# Shaping a nanobody against a Bacteroides YopX family protein

The target is a YopX family protein from Bacteroides, possibly a single domain of it. Its binding site combines a strand with neighbouring loops rich in lysine.

Target sequence: MKREIKFRAKAINNEFFQGEWVDGYYTKVLWSGNLVDVITDGAHEIPIQIETLGQFTGLHDKNKTRIYEGDIVRMSYVAEICTDDDCYEEEGKYVGVATITANKGVCLNPCIKNELDKIKYKPLSAYRSEVIGNIYDNPDLIKQ

Starting nanobody: EVQLVESGGGLVQAGGSLRLSCVASGIIVSENPLAWYRQPPGNERDWVATIYKRVRDYADSVKGRFTVSRDNAKNTLYLQMNSLEPEDTATYYCWDYDTDIWGQGTLVTVSS

Predicted structure:
Amino acid sequence: MKREIKFRAKAINNEFFQGEWVDGYYTKVLWSGNLVDVITDGAHEIPIQIETLGQFTGLHDKNKTRIYEGDIVRMSYVAEICTDDDCYEEEGKYVGVATITANKGVCLNPCIKNELDKIKYKPLSAYRSEVIGNIYDNPDLIKQ
Amino acid sequence: EVQLVESGGGLVQAGGSLRLSCVASGIIVSENPLAWYRQPPGNERDWVATIYKRVRDYADSVKGRFTVSRDNAKNTLYLQMNSLEPEDTATYYCWDYDTDIWGQGTLVTVSS
Repeated sequence: MKREIKFRAKAINNEFFQGEWVDGYYTKVLWSGNLVDVITDGAHEIPIQIETLGQFTGLHDKNKTRIYEGDIVRMSYVAEICTDDDCYEEEGKYVGVATITANKGVCLNPCIKNELDKIKYKPLSAYRSEVIGNIYDNPDLIKQ
Repeated sequence: EVQLVESGGGLVQAGGSLRLSCVASGIIVSENPLAWYRQPPGNERDWVATIYKRVRDYADSVKGRFTVSRDNAKNTLYLQMNSLEPEDTATYYCWDYDTDIWGQGTLVTVSS
């Protein structure tokens, strides 16, 4: 097993929660005849907003923050830029959404350098990355 | 129909060099983001390098040893591999970002 299996989601608003992020194990439970999506820590079962469910990627950013699916990540790069006759190095930042893939590892998808340079499935280099938000709380961070 | 065909793999001694080719049809290599991946025996596929427009990007483990390039007239992607090490032993694949099409792969074996 190469990765701890963990999930994150927003709790359903009720007398105990006002949409806070919770993390743990995902399952369905039967409550009063209804199948309910929950995250559990082994002691509590917290009903969740299923559309916000994301899996832990197994990676931590440069600040030791866990990176989950749906996190918006700013990743430093040093890339080689080549014209017809020469190449030079360029430094900068990508912004993208952390995504677990079946056969490309953990990637940023989309991955944005600027409005004209969008690419999908850019491999995530976690040690030079920083979680700056997520698509549910901070949708405007990815629209650029 | 998009097709990607890798070639150039083989057996090489540590410290040696190989150049891999990926001939593309159905896409234009100068316009599409393309990548090299590799799959070591018994392991998952690992990203090696990407070429997109004027940008070349490399995995840390191959920076300085591998160079990705293309020949637009031949619609071909290349991977020049220098200073090869036994841990570079893998099946190498080219992959097209837009269509999510993989080639069949070419085996590289680096002996110590």

All structures and outcomes here come from comparing computer predictions, not from measurement. Residues are numbered sequentially along each chain, without an antibody numbering scheme. Every change is made in the binder, and each variant is compared with the baseline, the best design so far.

## The strand edge and adjoining loop

Problem: Should leucine in place of both Tyr52 and Arg56, in CDR2, bind worse than the baseline?

Solution: Yes, far worse by prediction. Tyr52 only grazes target Asp117, while Arg56 forms a backbone hydrogen bond with target Glu80 and rests against target Cys82. The variant has no reliable pose, so neither leucine can be singled out.

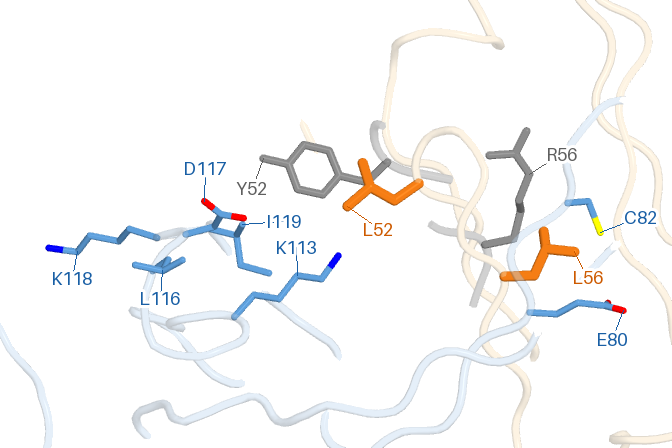
Leucines in place of Tyr52 and Arg56 near target Glu80, Cys82 and Asp117, with old side chains gray, new ones orange and target residues blue. Only one of the repeated predictions is pictured each time, with dashes for its possible hydrogen bonds; the description keeps to bonds found in a majority of the models.

Problem: Consider threonine in place of Val55 in CDR2 and glutamate in place of Tyr97 in CDR3. Do they raise, lower or preserve binding?

Solution: They raise predicted binding, and this variant becomes the baseline. Threonine, like valine, lies against target Ile81. Glu97 keeps tyrosine's contacts with target Ile119 and Lys120, reaches target Tyr121, and adds hydrogen bonds to the backbone of the latter two. A carboxylate plausibly suits this positively charged loop, though threonine may also contribute.

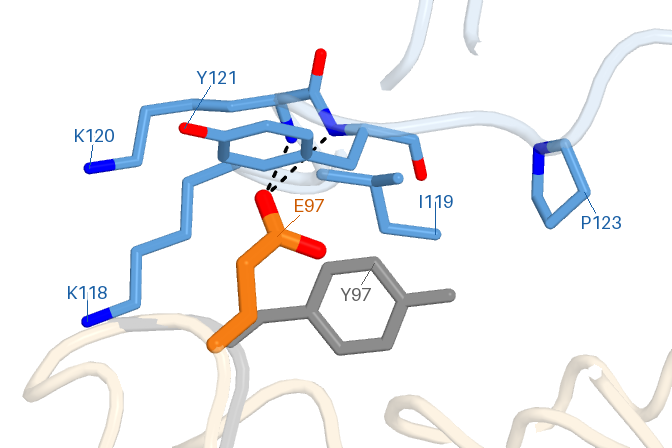
Glutamate in place of Tyr97, beside target Ile119, Lys120 and Tyr121.

Problem: Is the variant with asparagine in place of Arg54 and aspartate in place of Glu97 predicted to be the better binder?

Solution: Yes, predicted far better, so both changes are carried forward. Asn54 keeps the backbone pairing with target Cys82, and Asp97 keeps the hydrogen bonds to the target's Lys120 and Tyr121 backbone. Binder Asp98 gains a salt bridge and a backbone hydrogen bond with target Lys120, and binder Tyr52 now bonds to the backbone of target Leu116. The shorter acid may draw the loops closer, while removing arginine may ease repulsion from a basic surface.

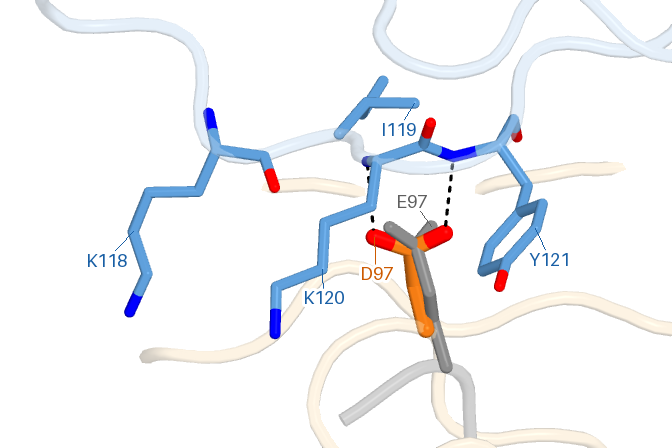
Aspartate in place of Glu97, with target residues Lys118 to Tyr121.

## CDR3 and the target's lysines

Problem: Glutamate in place of Asp97, with asparagine in place of Asp98: good idea or bad idea?

Solution: A bad idea, as predicted binding drops sharply. Neutral Asn98 loses the salt bridge and hardly reaches target Lys120, and Glu97 no longer bonds to target Tyr121. In CDR1, Glu31 and Pro33 let go of target Lys118, suggesting that the disturbance spreads between loops.

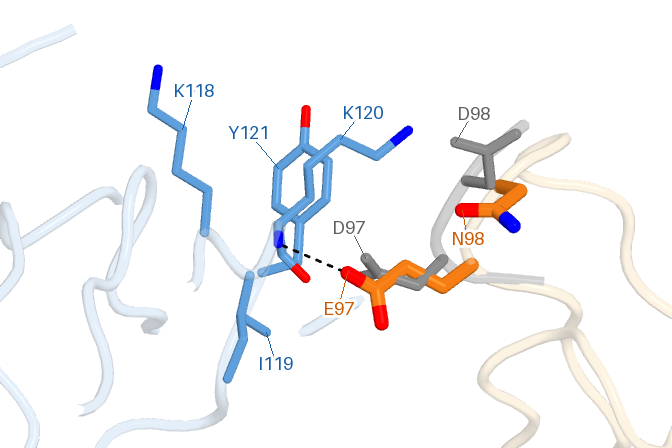
Glutamate in place of Asp97 and asparagine in place of Asp98, near target Lys120 and Tyr121.

Problem: With glycine in place of Lys53 and glutamate in place of Asp97, would you expect a stronger or weaker binder?

Solution: Weaker, in the prediction. Neither residue at 53 holds a lasting target contact. Glu97 keeps both backbone hydrogen bonds but leaves target Ile119, and CDR1 loses its hold on target Lys118 and Ile119. The longer acid is a likely cause, although glycine could also loosen CDR2.

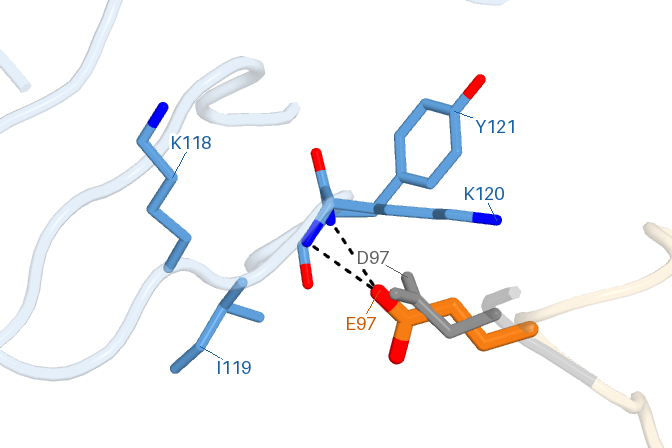
Glutamate in place of Asp97, alongside target Ile119, Lys120 and Tyr121.

Problem: Should aspartate in place of both Asn32 and Trp95 bind worse than the baseline?

Solution: Yes, the predicted loss is large. Position 32 gives up only a faint contact with target Lys118. Asp95 forms a salt bridge with target Lys104 but sacrifices tryptophan's packing against that lysine and target Tyr121, and other CDR1 contacts with target Lys118 disappear. A charge pair seems a poor substitute for the broad ring.

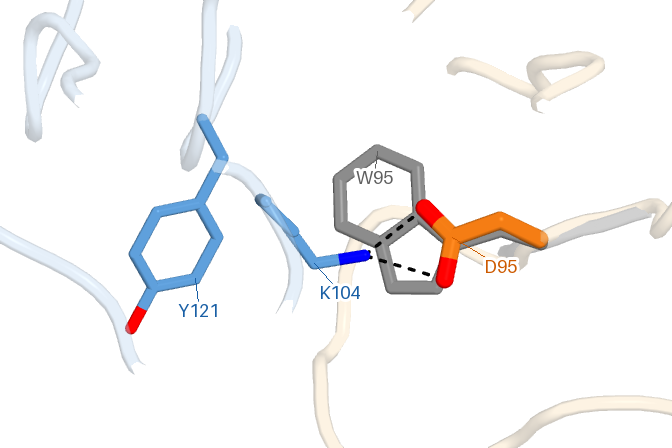
Aspartate in place of Trp95, near target Lys104 and Tyr121.

## Where CDR2 and CDR3 meet the target

Problem: Consider phenylalanine in place of Arg56 and histidine in place of Asp97. Does binding rise, fall or hold?

Solution: Predicted binding falls steeply, and no dependable pose emerges. The changes strike both the strand pairing at target Glu80 and the bonds to the target's Lys120 and Tyr121 backbone. Histidine lacks aspartate's negative charge, but its share of the loss is unknown.

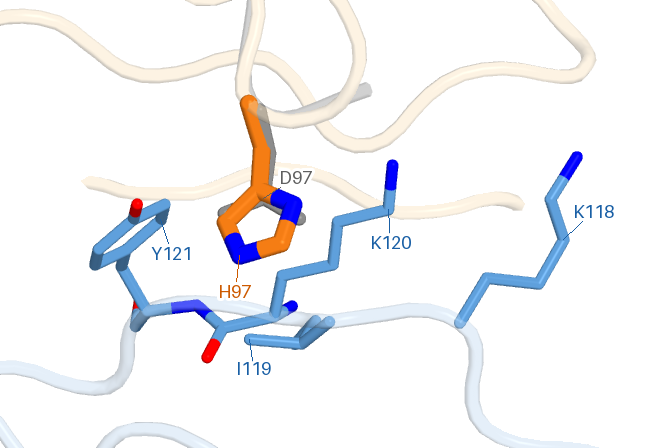
Histidine in place of Asp97, overlaid on the baseline pose near target Lys120 and Tyr121.

Problem: Is tyrosine in place of Arg56, with alanine in place of Asp97, predicted to bind better?

Solution: No, it is predicted far worse, without a trustworthy pose. Alanine's methyl group cannot accept the hydrogen bonds that aspartate does. Tyrosine could in principle keep the backbone bond to target Glu80, but it removes a positive charge near that acid.

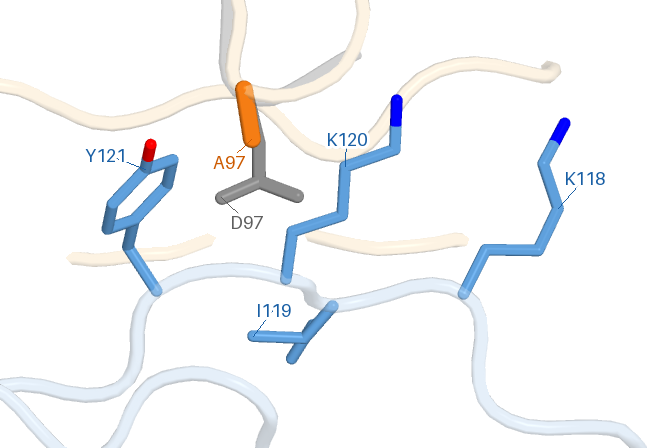
Alanine in place of Asp97, overlaid on the baseline pose beside target residues Lys118 to Tyr121.

Problem: How about leucine in place of Asn54 and serine in place of Trp95: good or bad for binding?

Solution: Bad, since predicted affinity declines. Leu54 preserves both the backbone bond and the packing with target Cys82. Ser95 hydrogen-bonds to target Lys104 but leaves target Tyr121, and CDR1 slips from target Lys118. Losing the ring appears the likelier cause.

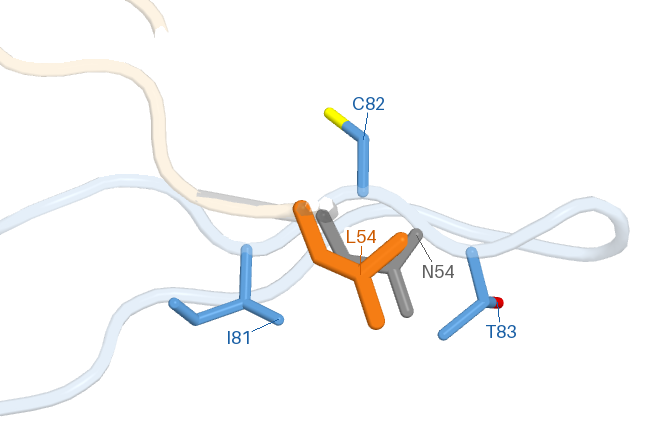
Leucine in place of Asn54, beside target Ile81, Cys82 and Thr83.

## The loop around target Lys118 and Lys120

Problem: Would leucine in place of Pro33 and glycine in place of Asp98 make a stronger or weaker binder?

Solution: The modelled binding is weaker. Leu33 still touches target Ile119 but not Lys118, which also loses its contacts with binder Glu31 and Tyr52. Gly98 keeps the backbone bond to target Lys120 but cannot form the salt bridge. Both lysines are thus less engaged, and either change could be responsible.

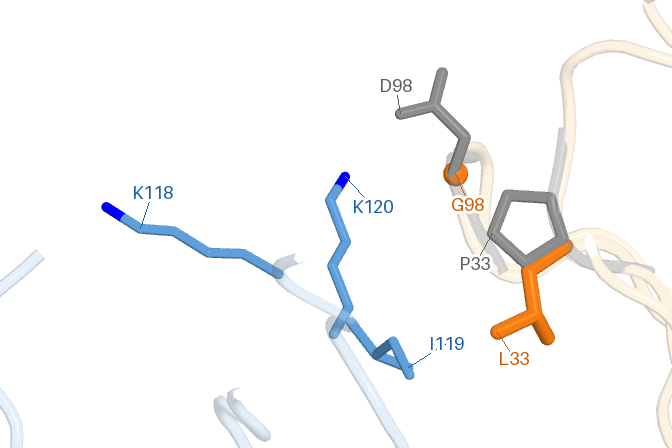
Leucine in place of Pro33 and glycine in place of Asp98, with target Lys118, Ile119 and Lys120.

Problem: Should tyrosine in place of Arg56, with threonine in place of Asp97, bind worse than the baseline?

Solution: Yes, it is expected to bind far worse, and the model finds no convincing pose. Threonine's hydroxyl can hydrogen-bond but offers the target's basic loop no negative charge. Because Arg56 changes too, threonine's own effect stays uncertain.

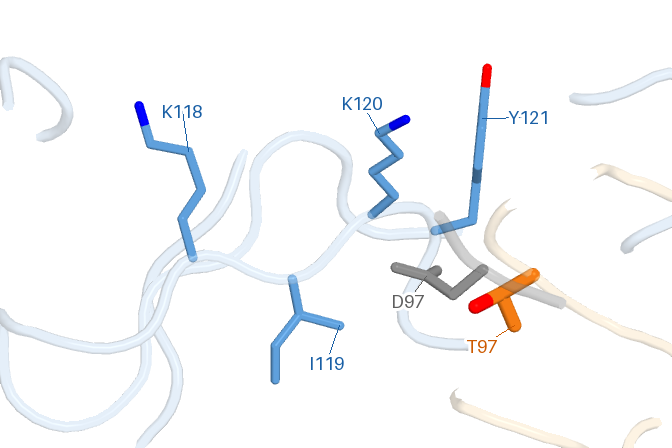
Threonine in place of Asp97, overlaid on the baseline pose near target Ile119, Lys120 and Tyr121.

Problem: Consider valine in place of Thr55 and glutamate in place of Asp97. Do they raise, lower or preserve binding?

Solution: They lower predicted binding greatly. Val55 still meets target Ile81 and adds target Leu116, while Glu97 keeps both backbone hydrogen bonds. However, binder Tyr52 loses target Leu116 and Asp117, and binder Trp95 loses target Tyr121. The changed residues' own contacts do not explain the drop, which may reflect a shifted fit.

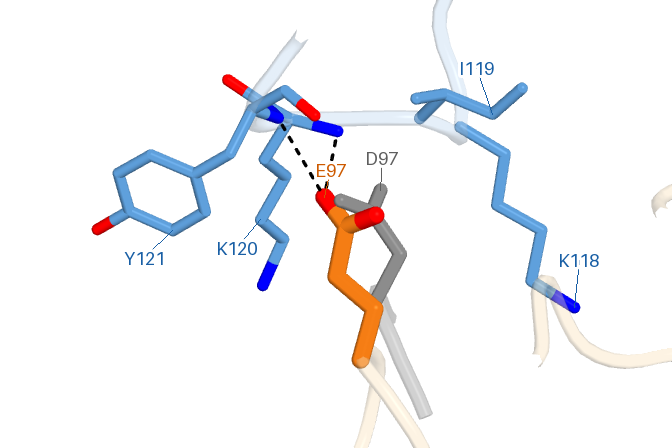
Glutamate in place of Asp97, facing target residues Lys118 to Tyr121.

## Packing along the strand and loops

Problem: Is valine in place of Thr55, with glutamine in place of Trp95, predicted to be the better binder?

Solution: No, predicted far worse. Val55 stays against target Ile81, but Gln95 only brushes target Lys104 and misses target Tyr121. CDR1 also releases target Lys118 and Ile119. This fits a need for tryptophan's flat surface, though valine appears in the previous large loss as well.

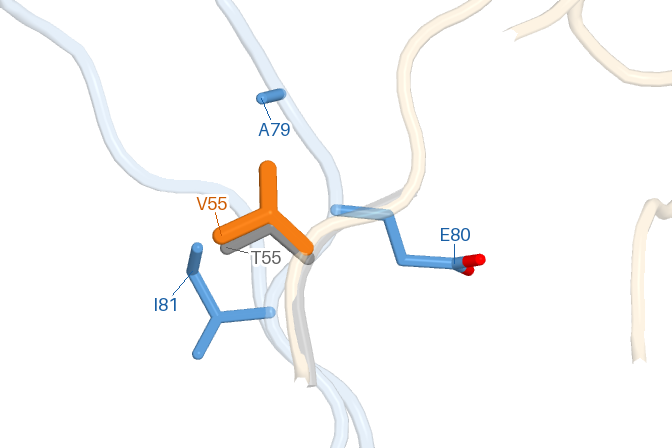
Valine in place of Thr55, near target Ala79, Glu80 and Ile81.

Problem: Valine in place of Tyr58, with histidine in place of Asp97: good idea or bad idea?

Solution: A bad one, with a large predicted drop and no settled pose. Tyr58 has only marginal contact with target Glu80, whereas Asp97 bonds to the target's loop backbone. With Arg56 intact here, suspicion falls on histidine, although Tyr58 might support the binder's own structure.

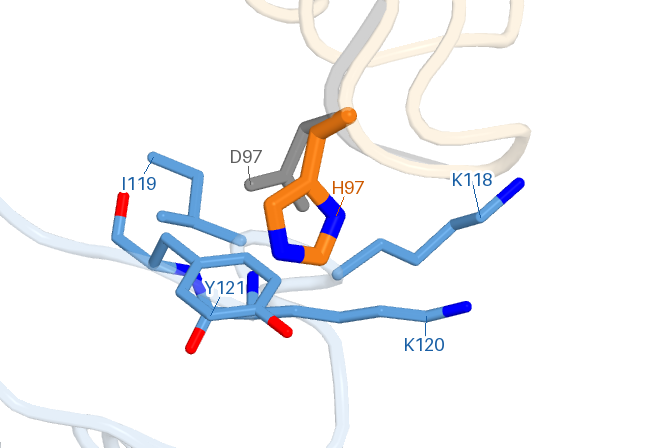
Histidine in place of Asp97, overlaid on the baseline pose with target residues Lys118 to Tyr121.

Problem: Given leucine in place of Asn54 and tyrosine in place of Asp97, would you call the result stronger or weaker?

Solution: Much weaker, as computed. Leu54 keeps the backbone bond to target Cys82 but loses the packing there. Tyr97 lies against target Ile119 and Lys120 without aspartate's hydrogen bonds, and CDR1 detaches from target Lys118 and Ile119. Packing alone apparently cannot replace the small carboxylate.

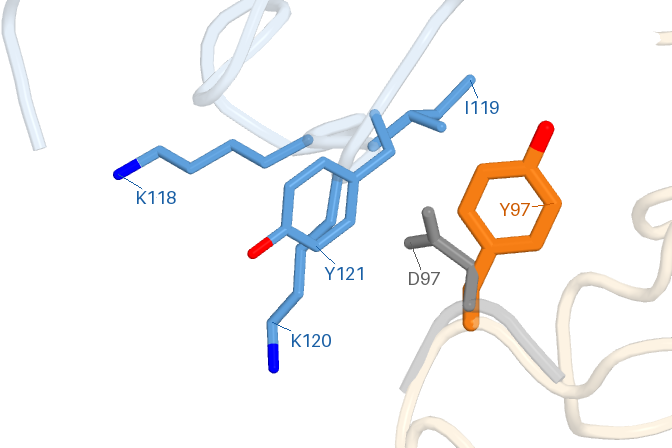
Tyrosine in place of Asp97, beside target Ile119, Lys120 and Tyr121.

## What this target wants from a binder

The best design has asparagine in place of Arg54, threonine in place of Val55 and aspartate in place of Tyr97. It is predicted to bind far better than the start, with moderate confidence in the interface.

Final nanobody: EVQLVESGGGLVQAGGSLRLSCVASGIIVSENPLAWYRQPPGNERDWVATIYKNTRDYADSVKGRFTVSRDNAKNTLYLQMNSLEPEDTATYYCWDDDTDIWGQGTLVTVSS

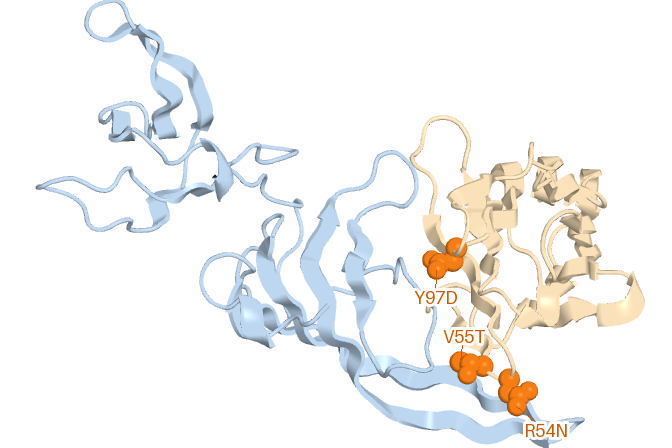
The final complex, with the target pale blue, the binder pale orange and the changed side chains as orange spheres.

The predictions favor a short acid at binder position 97, bonding to the target's Lys120 and Tyr121 backbone, and a second acid at 98 for target Lys120. They favor a broad aromatic ring at 95, against target Lys104 and Tyr121. In CDR2, they favor small polar residues at 54 and 55 and arginine at 56, with the backbone paired to target Glu80 and Cys82.

Binder Glu31, Pro33 and Tyr52 hold the target's Leu116 to Ile119 stretch. Binder Asp57, Asp60 and Asp100 pair with target Lys122, Arg128 and Lys104 respectively, while framework Tyr37, Trp47 and Trp102 add packing, though these six are never varied.

The predictions argue against lengthening or neutralising Asp97, removing the charge at 98, trading Trp95 for a smaller polar residue, or putting leucine or an aromatic at 56. Since changes always come in pairs, each preference for a single position remains an inference.